User: A methionine on one of the target's helices lies beneath a cluster of antibody side chains. Which mutations help an Fv hold this site? The target is a coiled coil domain-containing protein from Acidobacteriota, possibly just one domain of it.

Target: MFEKRKAYESNLEAQLAMWKADIDVLRAKAGRAEVSAKVQYDKTIDSLERTHAEAGQRLHSLQEAGDETWESLKTGTEKAWTELRDLFHHSRGKH

Starting Fv: VH: EVQLLESGGGLVQPGGSLRLSCAASGFTFSKRAMNWVRQAPGKGLEWVSSIMFNNGNTYYADSLKGRFTISRDNSKNTLYLQMNSLRAEDTAVYYCARDQFRALDIWGQGTLVTVSS VL: QSVLTQPPSASGTPGQRVTISCTGTSSNLGDDNDVSWYQQLPGTAPKLLIYGNDDRPSGVPNRFSGSKSGTSASLAISGLRSEDFADYYCGTRQLFGMHWVFGGGTRLEIK

The predicted pose of the binder on its target:
């Protein structure tokens, strides 16, 4: 149980780090974009950063939870990951 | 342009060791997870190992744990695979691949490892 | 042996449409598994064609498309050309895991 929780949480932490790195690259590219395109890029990146931060808060709560609470928090945590994934779906051609 | 270039493959006897390298260029290597994937002659793709950039965590296919070690040197933009106790079934082309989370988006050309007497 | 099931071969003629299937279980090709597709031309490394079930990276023609339903995914190639002769692999990673799983590959012949 504890080792499965720890492994699962470690995987989520790694995924957040990969998402954060992608967001940072997008922000740097937006800083170099033409002024006319910059507004739309910034809106998309702000949404990604907000959803990423919410996912991080859910992961933190999951990591702090006792075993009984952990399963009930897992579903909300996975929903946050799904939302973040879906937001990155809308950034076609950025990979 | 993003490029990955594997090296270090060759002929080795069973029980031997070999170290593969993958030189990366054209992207911020220190901010990307990296993978090794292998392909035995005439066979399909098989995931071998991954290494994270944020905490250095490593992951291995269950059948390979204990014999292979993935590592990275961010100052040299290089990924490594240390292979010990090699067996005939380890004969394959070894690819390094960049992990874009939802896909392995960039692959090197591969380096051939042949384990034979 | 492959964890994801693909037909070992497929064929079509220039200009036609072909689909290649990839079948898994709820644990490796379910709601939490995005599918990616890779093309491997003879003697070359794999190249990403599709990620996220149905998205194309820059530079991949729109005649390549992907879909996913239940525990199955499909790669569709329309307007077949002789240069599409290759092996095609599906791959998944669980949304909440770090390991990759691949299909056994499909050899596409253009007749």
């Amino acid at each position: 149980m504890f080792e499965k929780r720890k492994a699962y949480e470690s995987n989520l932490e790694a995924q957040l780090a990969m998402w954060k790195a992608d967001i940072d690259v997008l922000r740097a590219k937006a800083g170099r974009a033409e002024v006319s395109a910059k507004v739309q890029y910034d809106k998309t990146i702000d949404s990604l950063e907000r959803t990423h931060a919410e996912a991080g808060q859910r992961l933190h709560s999951l990591q702090e939870a006792g075993d009984e609470t952990w399963e009930s928090l897992k579903t909300g945590t996975e929903k946050a990951w799904t939302e973040l994934r879906d937001l990155f779906h809308h950034s076609r051609g950025k990979h | 342009e993003v490029q990955l270039l594997e090296s270090g493959g060759g002929l080795v006897q069973p029980g031997g060791s070999l170290r593969l390298s993958c030189a990366a260029s054209g992207f911020t290597f220190s901010k990307r997870a990296m993978n090794w994937v292998r392909q035995a002659p005439g066979k399909g793709l098989e995931w071998v190992s991954s290494i994270m950039f944020n905490n250095g965590n490593t992951y291995y296919a269950d059948s390979l744990k204990g014999r292979f070690t993935i590592s990275r040197d961010n100052s040299k933009n290089t990924l490594y695979l240390q292979m010990n106790s090699l067996r005939a079934e380890d004969t394959a082309v070894y690819y390094c691949a960049r992990d874009q989370f939802r896909a392995l988006d960039i692959w090197g050309q591969g380096t051939l490892v042949t384990v034979s007497s | 042996q492959s964890v994801l099931t693909q037909p070992p071969s497929a064929s079509g003629t220039p200009g036609q449409r072909v689909t290649i299937s990839c079948t898994g279980t709820s644990s490796n090709l379910g709601d939490d598994n995005d599918v990616s597709w890779y093309q491997q031309l003879p003697g070359t490394a794999p190249k990403l064609l599709i990620y996220g079930n149905d998205d194309r990276p820059s530079g991949v023609p729109n005649r390549f498309s992907g879909s996913k339903s239940g525990t199955s995914a499909s790669l569709a190639i329309s307007g077949l050309r002789s240069e599409d002769f290759a092996d095609y692999y599906c791959g998944t990673r669980q949304l909440f895991g770090m390991h990759w799983v691949f299909g056994g590959g499909t050899r596409l012949e253009i007749k």

Model: The structures and binding changes are all computed predictions, not measurements. Numbering runs sequentially along each chain, and antibody residues are marked VH or VL. That methionine is target Met18. Each candidate is compared with the parent, the best design so far.

User: Does VL Phe96Leu push affinity up or down?

Model: Far down, by prediction. In CDR-L3, the phenylalanine nestles against target Leu12, Glu78 and Trp81. Leucine cannot be placed reliably, but the loss suggests that a smaller hydrophobic group cannot replace the ring.

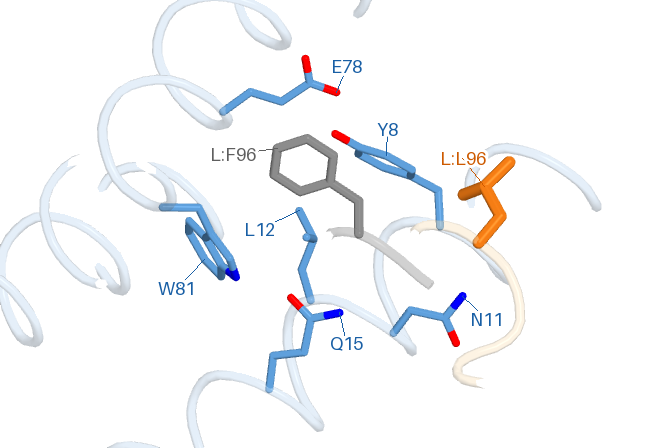
VL Phe96Leu overlaid on the parent's pose, with the old side chain gray, the new one orange, and target residues, including Leu12, Glu78 and Trp81, blue. Each close-up shows one of several predicted models, with close polar atoms joined by dashes; the text counts only contacts that most of the models share.

User: Where does VH Arg32Tyr stand relative to the parent?

Model: Behind it in predicted binding. This CDR-H1 arginine forms a salt bridge with target Asp22. Tyrosine's placement is uncertain, but it has no positive charge to offer.

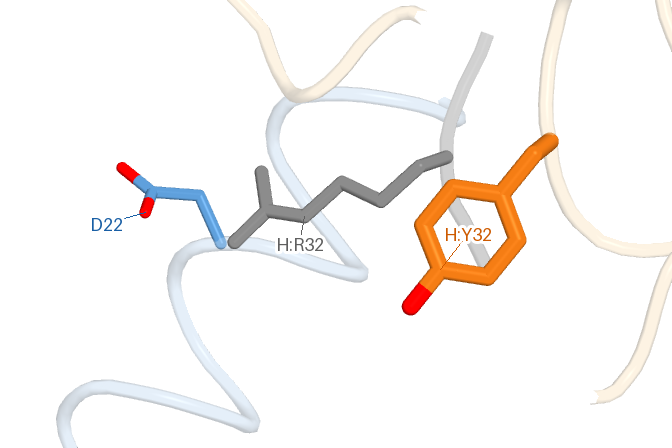
VH Arg32Tyr beside target Asp22.

User: Does VH Arg32Leu strengthen the hold?

Model: No, modelled binding gets much weaker. No dependable pose emerges, though leucine can neither pair with target Asp22 nor hydrogen-bond through its side chain. Both replacements point to the salt bridge's value.

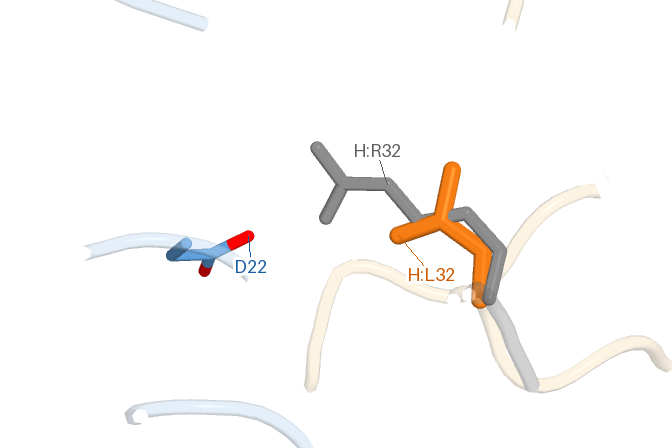
VH Arg32Leu overlaid on the parent's pose, with target Asp22.

User: Categorise VL Asp34Glu: affinity-enhancing, affinity-reducing or affinity-neutral.

Model: Affinity-reducing, as computed. The CDR-L1 aspartate only grazes target Arg85 and His89, and glutamate's contacts are unresolved. Since the charge is unchanged, the extra length may be the problem.

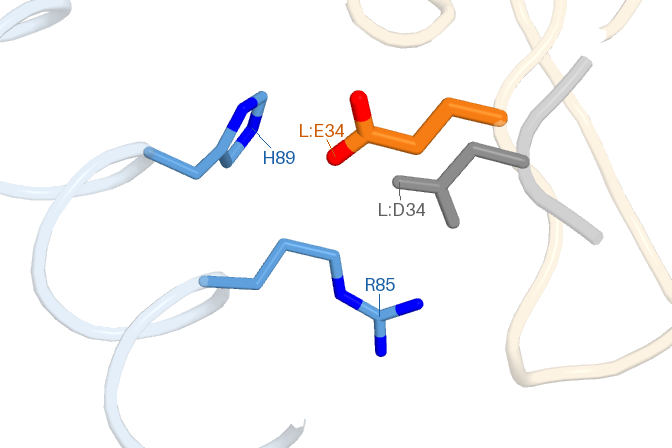
VL Asp34Glu with target Arg85 and His89.

User: What would you expect VH Met52Gly to do to binding?

Model: I expect it to weaken greatly. This CDR-H2 methionine rests against target Ala14 and Met18. The candidate's pose is uncertain, but glycine probably leaves a hydrophobic gap and may loosen the loop.

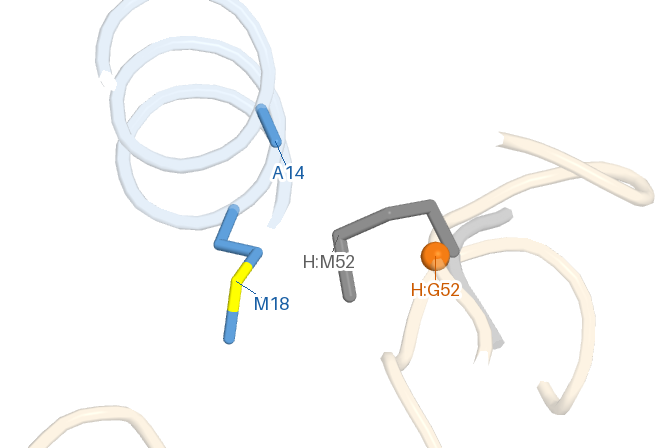
VH Met52Gly overlaid on the parent's pose, with target Ala14 and Met18.

User: Does VL Asp55Glu retain, exceed or fall short of the parent's binding?

Model: It is predicted to fall short. The CDR-L2 aspartate brushes target His89 and Arg92, while glutamate has no trustworthy placement. Such faint contacts do not explain the loss.

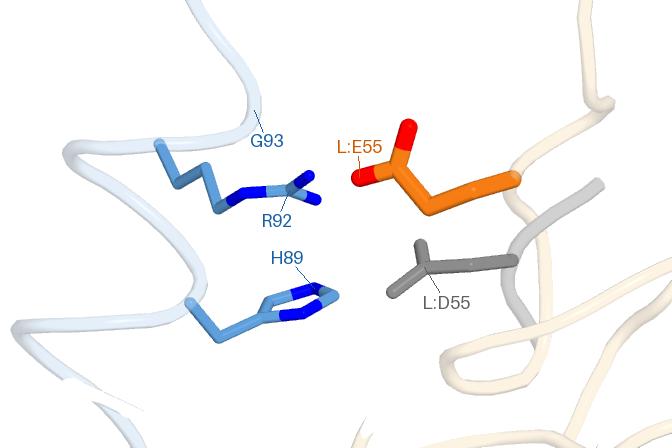
VL Asp55Glu with target His89, Arg92 and Gly93.

User: Does VL Leu95Gln move affinity up or down?

Model: Neither, the prediction suggests. The CDR-L3 leucine leans on target Trp81 and makes a backbone hydrogen bond to Gln15. Glutamine instead skims target Thr82 and Arg85. Why that exchange is tolerated is unclear, and the parent stays.

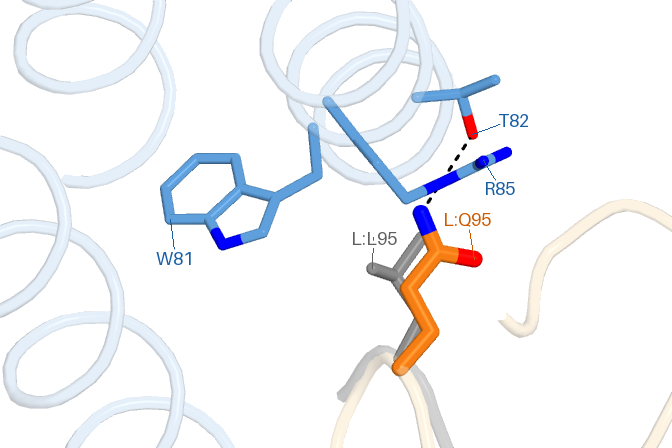
VL Leu95Gln with target Trp81, Thr82 and Arg85.

User: Where does VH Phe101Ala stand against the parent?

Model: Behind it in modelled binding. The CDR-H3 ring covers target Gln15, Met18 and Trp19. Alanine's position is unsettled, but a methyl group is probably too small to cover that surface.

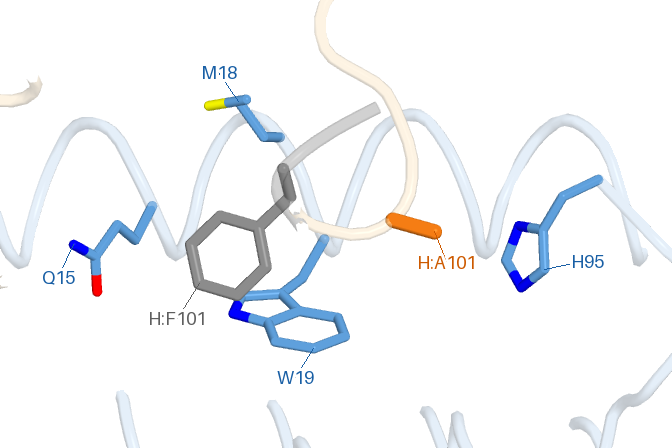
VH Phe101Ala overlaid on the parent's pose, with target Gln15, Met18 and Trp19.

User: Does VL Leu95Phe tighten the grip?

Model: No, predicted binding weakens. Leucine meets target Gln15 and Trp81, whereas phenylalanine's contacts cannot be assigned. Because glutamine is tolerated here, the ring's rigid bulk is a plausible cause.

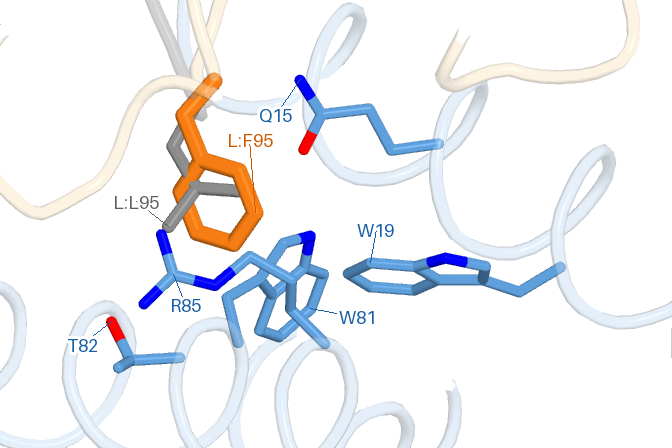
VL Leu95Phe with target Gln15, Trp19 and Trp81.

User: How would you categorise VH Phe53His?

Model: Strongly affinity-reducing, by prediction. The CDR-H2 phenylalanine lies against target Ala17 and Met18. Histidine yields no reliable pose, but its smaller, more polar ring probably suits this greasy patch poorly.

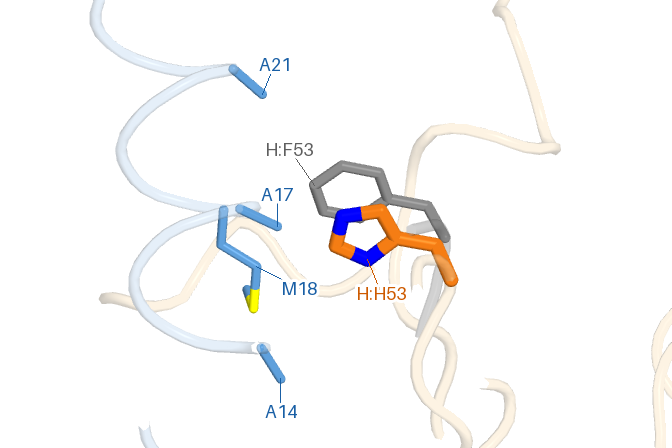
VH Phe53His with target Ala14, Ala17, Met18 and Ala21.

User: What should VL Gly97Ser do to binding, if anything?

Model: It is expected to strengthen it, and this candidate becomes the parent. In CDR-L3, glycine lightly touches target Gln15, and serine lightly touches Asn11. Elsewhere, VH Asn55 gains a hydrogen bond to target Ser10, VL Asp32 gains a backbone hydrogen bond to target Arg85, and VL Leu95 settles against target Thr82. Serine may act indirectly by restricting the loop's shape.

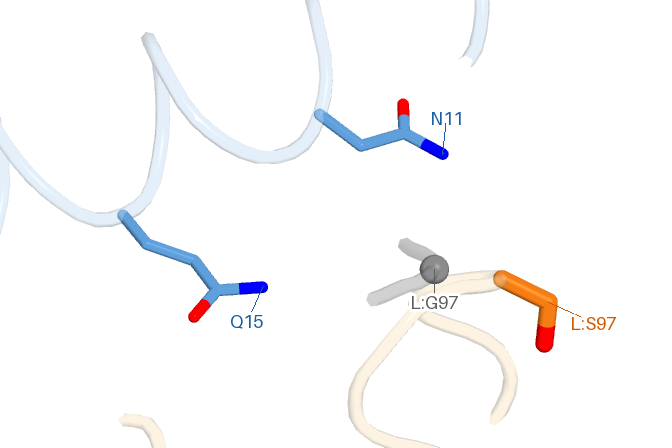
VL Gly97Ser with target Asn11 and Gln15.

User: Does VL Pro57Ala retain, exceed or fall short of this parent's binding?

Model: It retains it, as modelled. Neither residue at this CDR-L2 position keeps a lasting contact with the target, which fits the indifference. The mutation is not kept.

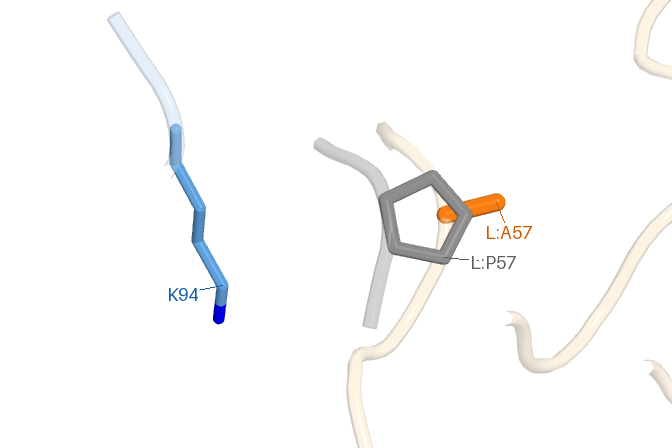
VL Pro57Ala with target Lys94.

User: Does VL His99Asp send affinity up or down?

Model: Up, by prediction, so it joins VL Gly97Ser in the parent. Neither histidine nor aspartate at this CDR-L3 position consistently reaches the target, so contacts do not explain the gain. An effect on charge or loop shape is possible.

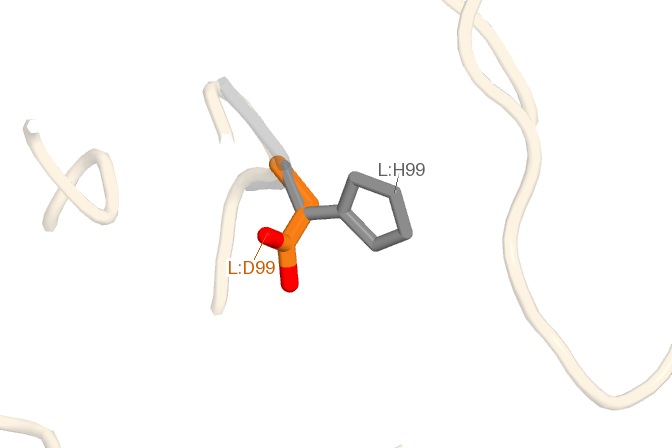
VL His99Asp, with no target residue close enough to draw.

User: Where does VL Phe96Arg stand relative to that parent?

Model: Far behind in computed binding. Phenylalanine here fits against target Tyr8, Leu12, Glu78 and Trp81. Arginine keeps only the backbone hydrogen bond to target Asn11, forming no salt bridge with Glu78. VL Leu95 also loses target Trp81 and Thr82, and VH Arg102 loses its packing against target His89. Together with VL Phe96Leu, this suggests the patch prefers an aromatic ring.

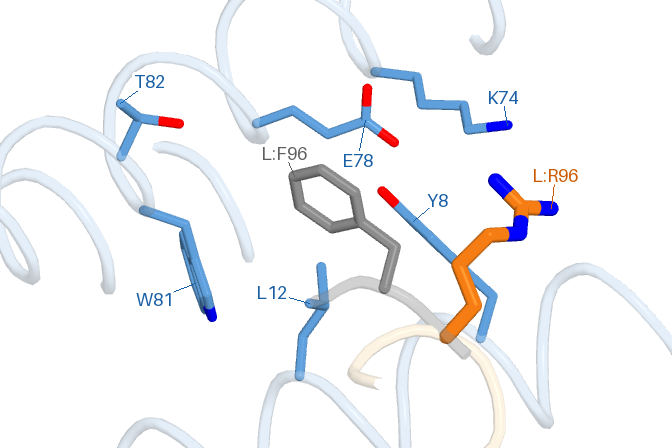
VL Phe96Arg with target Tyr8, Leu12, Glu78 and Trp81.

User: Does VH Arg102Asn strengthen the hold?

Model: Yes, predicted binding strengthens, and the mutation is carried forward. The CDR-H3 arginine rests on target His89, while asparagine hydrogen-bonds to target Gln15. VH Arg32 now presses against target Ala21 and hydrogen-bonds to its backbone, and VH Met52 regains target Met18. In exchange, VH Phe101 leaves target Gln15 and Met18, and VL Leu95 loses its backbone bond to target Gln15. The shorter side chain may let the interface reseat more favorably.

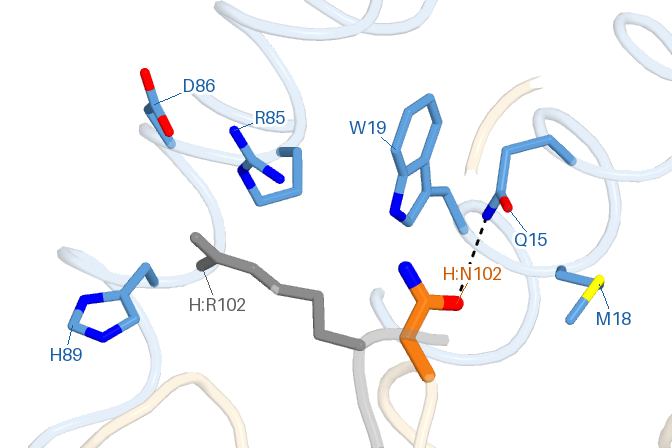
VH Arg102Asn with target Gln15, Met18, Trp19 and His89.

User: Categorise VL Met98Leu by its effect on affinity.

Model: Affinity-neutral, as modelled, so the parent stays. Both side chains at this CDR-L3 position meet target Asn11, and leucine also reaches Met18. However, VH Asp99 loses target Met18 and VH Asn102 loses its bond to target Gln15, perhaps cancelling the gain.

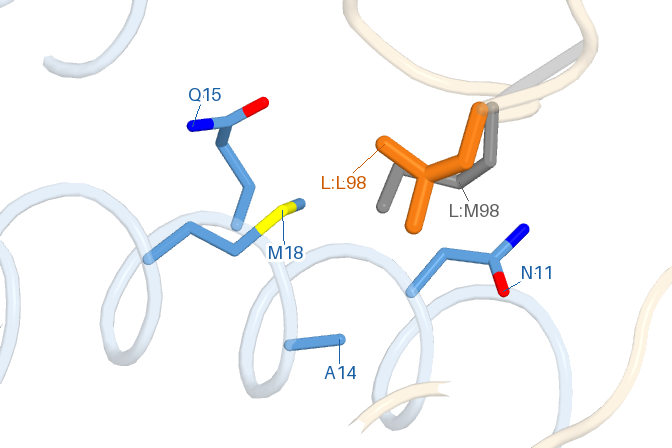
VL Met98Leu with target Asn11, Gln15 and Met18.

User: Which design is best overall?

Model: The one carrying VL Gly97Ser, VL His99Asp and VH Arg102Asn. Its predicted binding is far better than the starting design's, and its interface is modelled with confidence.

Final Fv: VH: EVQLLESGGGLVQPGGSLRLSCAASGFTFSKRAMNWVRQAPGKGLEWVSSIMFNNGNTYYADSLKGRFTISRDNSKNTLYLQMNSLRAEDTAVYYCARDQFNALDIWGQGTLVTVSS VL: QSVLTQPPSASGTPGQRVTISCTGTSSNLGDDNDVSWYQQLPGTAPKLLIYGNDDRPSGVPNRFSGSKSGTSASLAISGLRSEDFADYYCGTRQLFSMDWVFGGGTRLEIK

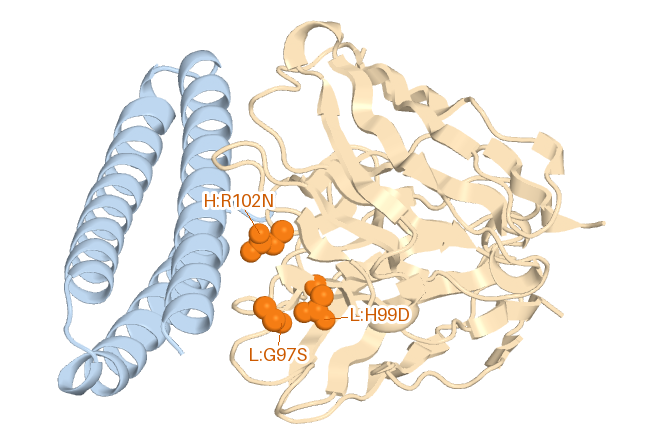
The final complex, with the target pale blue, the binder pale orange and the side chains that differ from the start as orange spheres.

User: What does this target want from a binder?

Model: The predictions favor hydrophobic cover over target Ala14, Ala17 and Met18 from VH Met52 and Phe53, and an aromatic VL Phe96 against target Leu12, Glu78 and Trp81. They also favor a large side chain at VH Phe101, which ends up against target Asp22, Val25, Leu26 and Arg92.

Around these, they favor matched charges: VH Arg32 with target Asp22, and the short VL Asp34 and Asp55, which in the final design pair with target Arg85 and Arg92 respectively. A compact amide, VH Asn102, suits target Gln15, while VL Ser97 and Asp99 seem to help indirectly.

They disfavor shrinking the hydrophobic anchors or making them polar, removing the charge of VH Arg32, lengthening either salt-bridging VL aspartate, and replacing VL Leu95 with a bulky ring.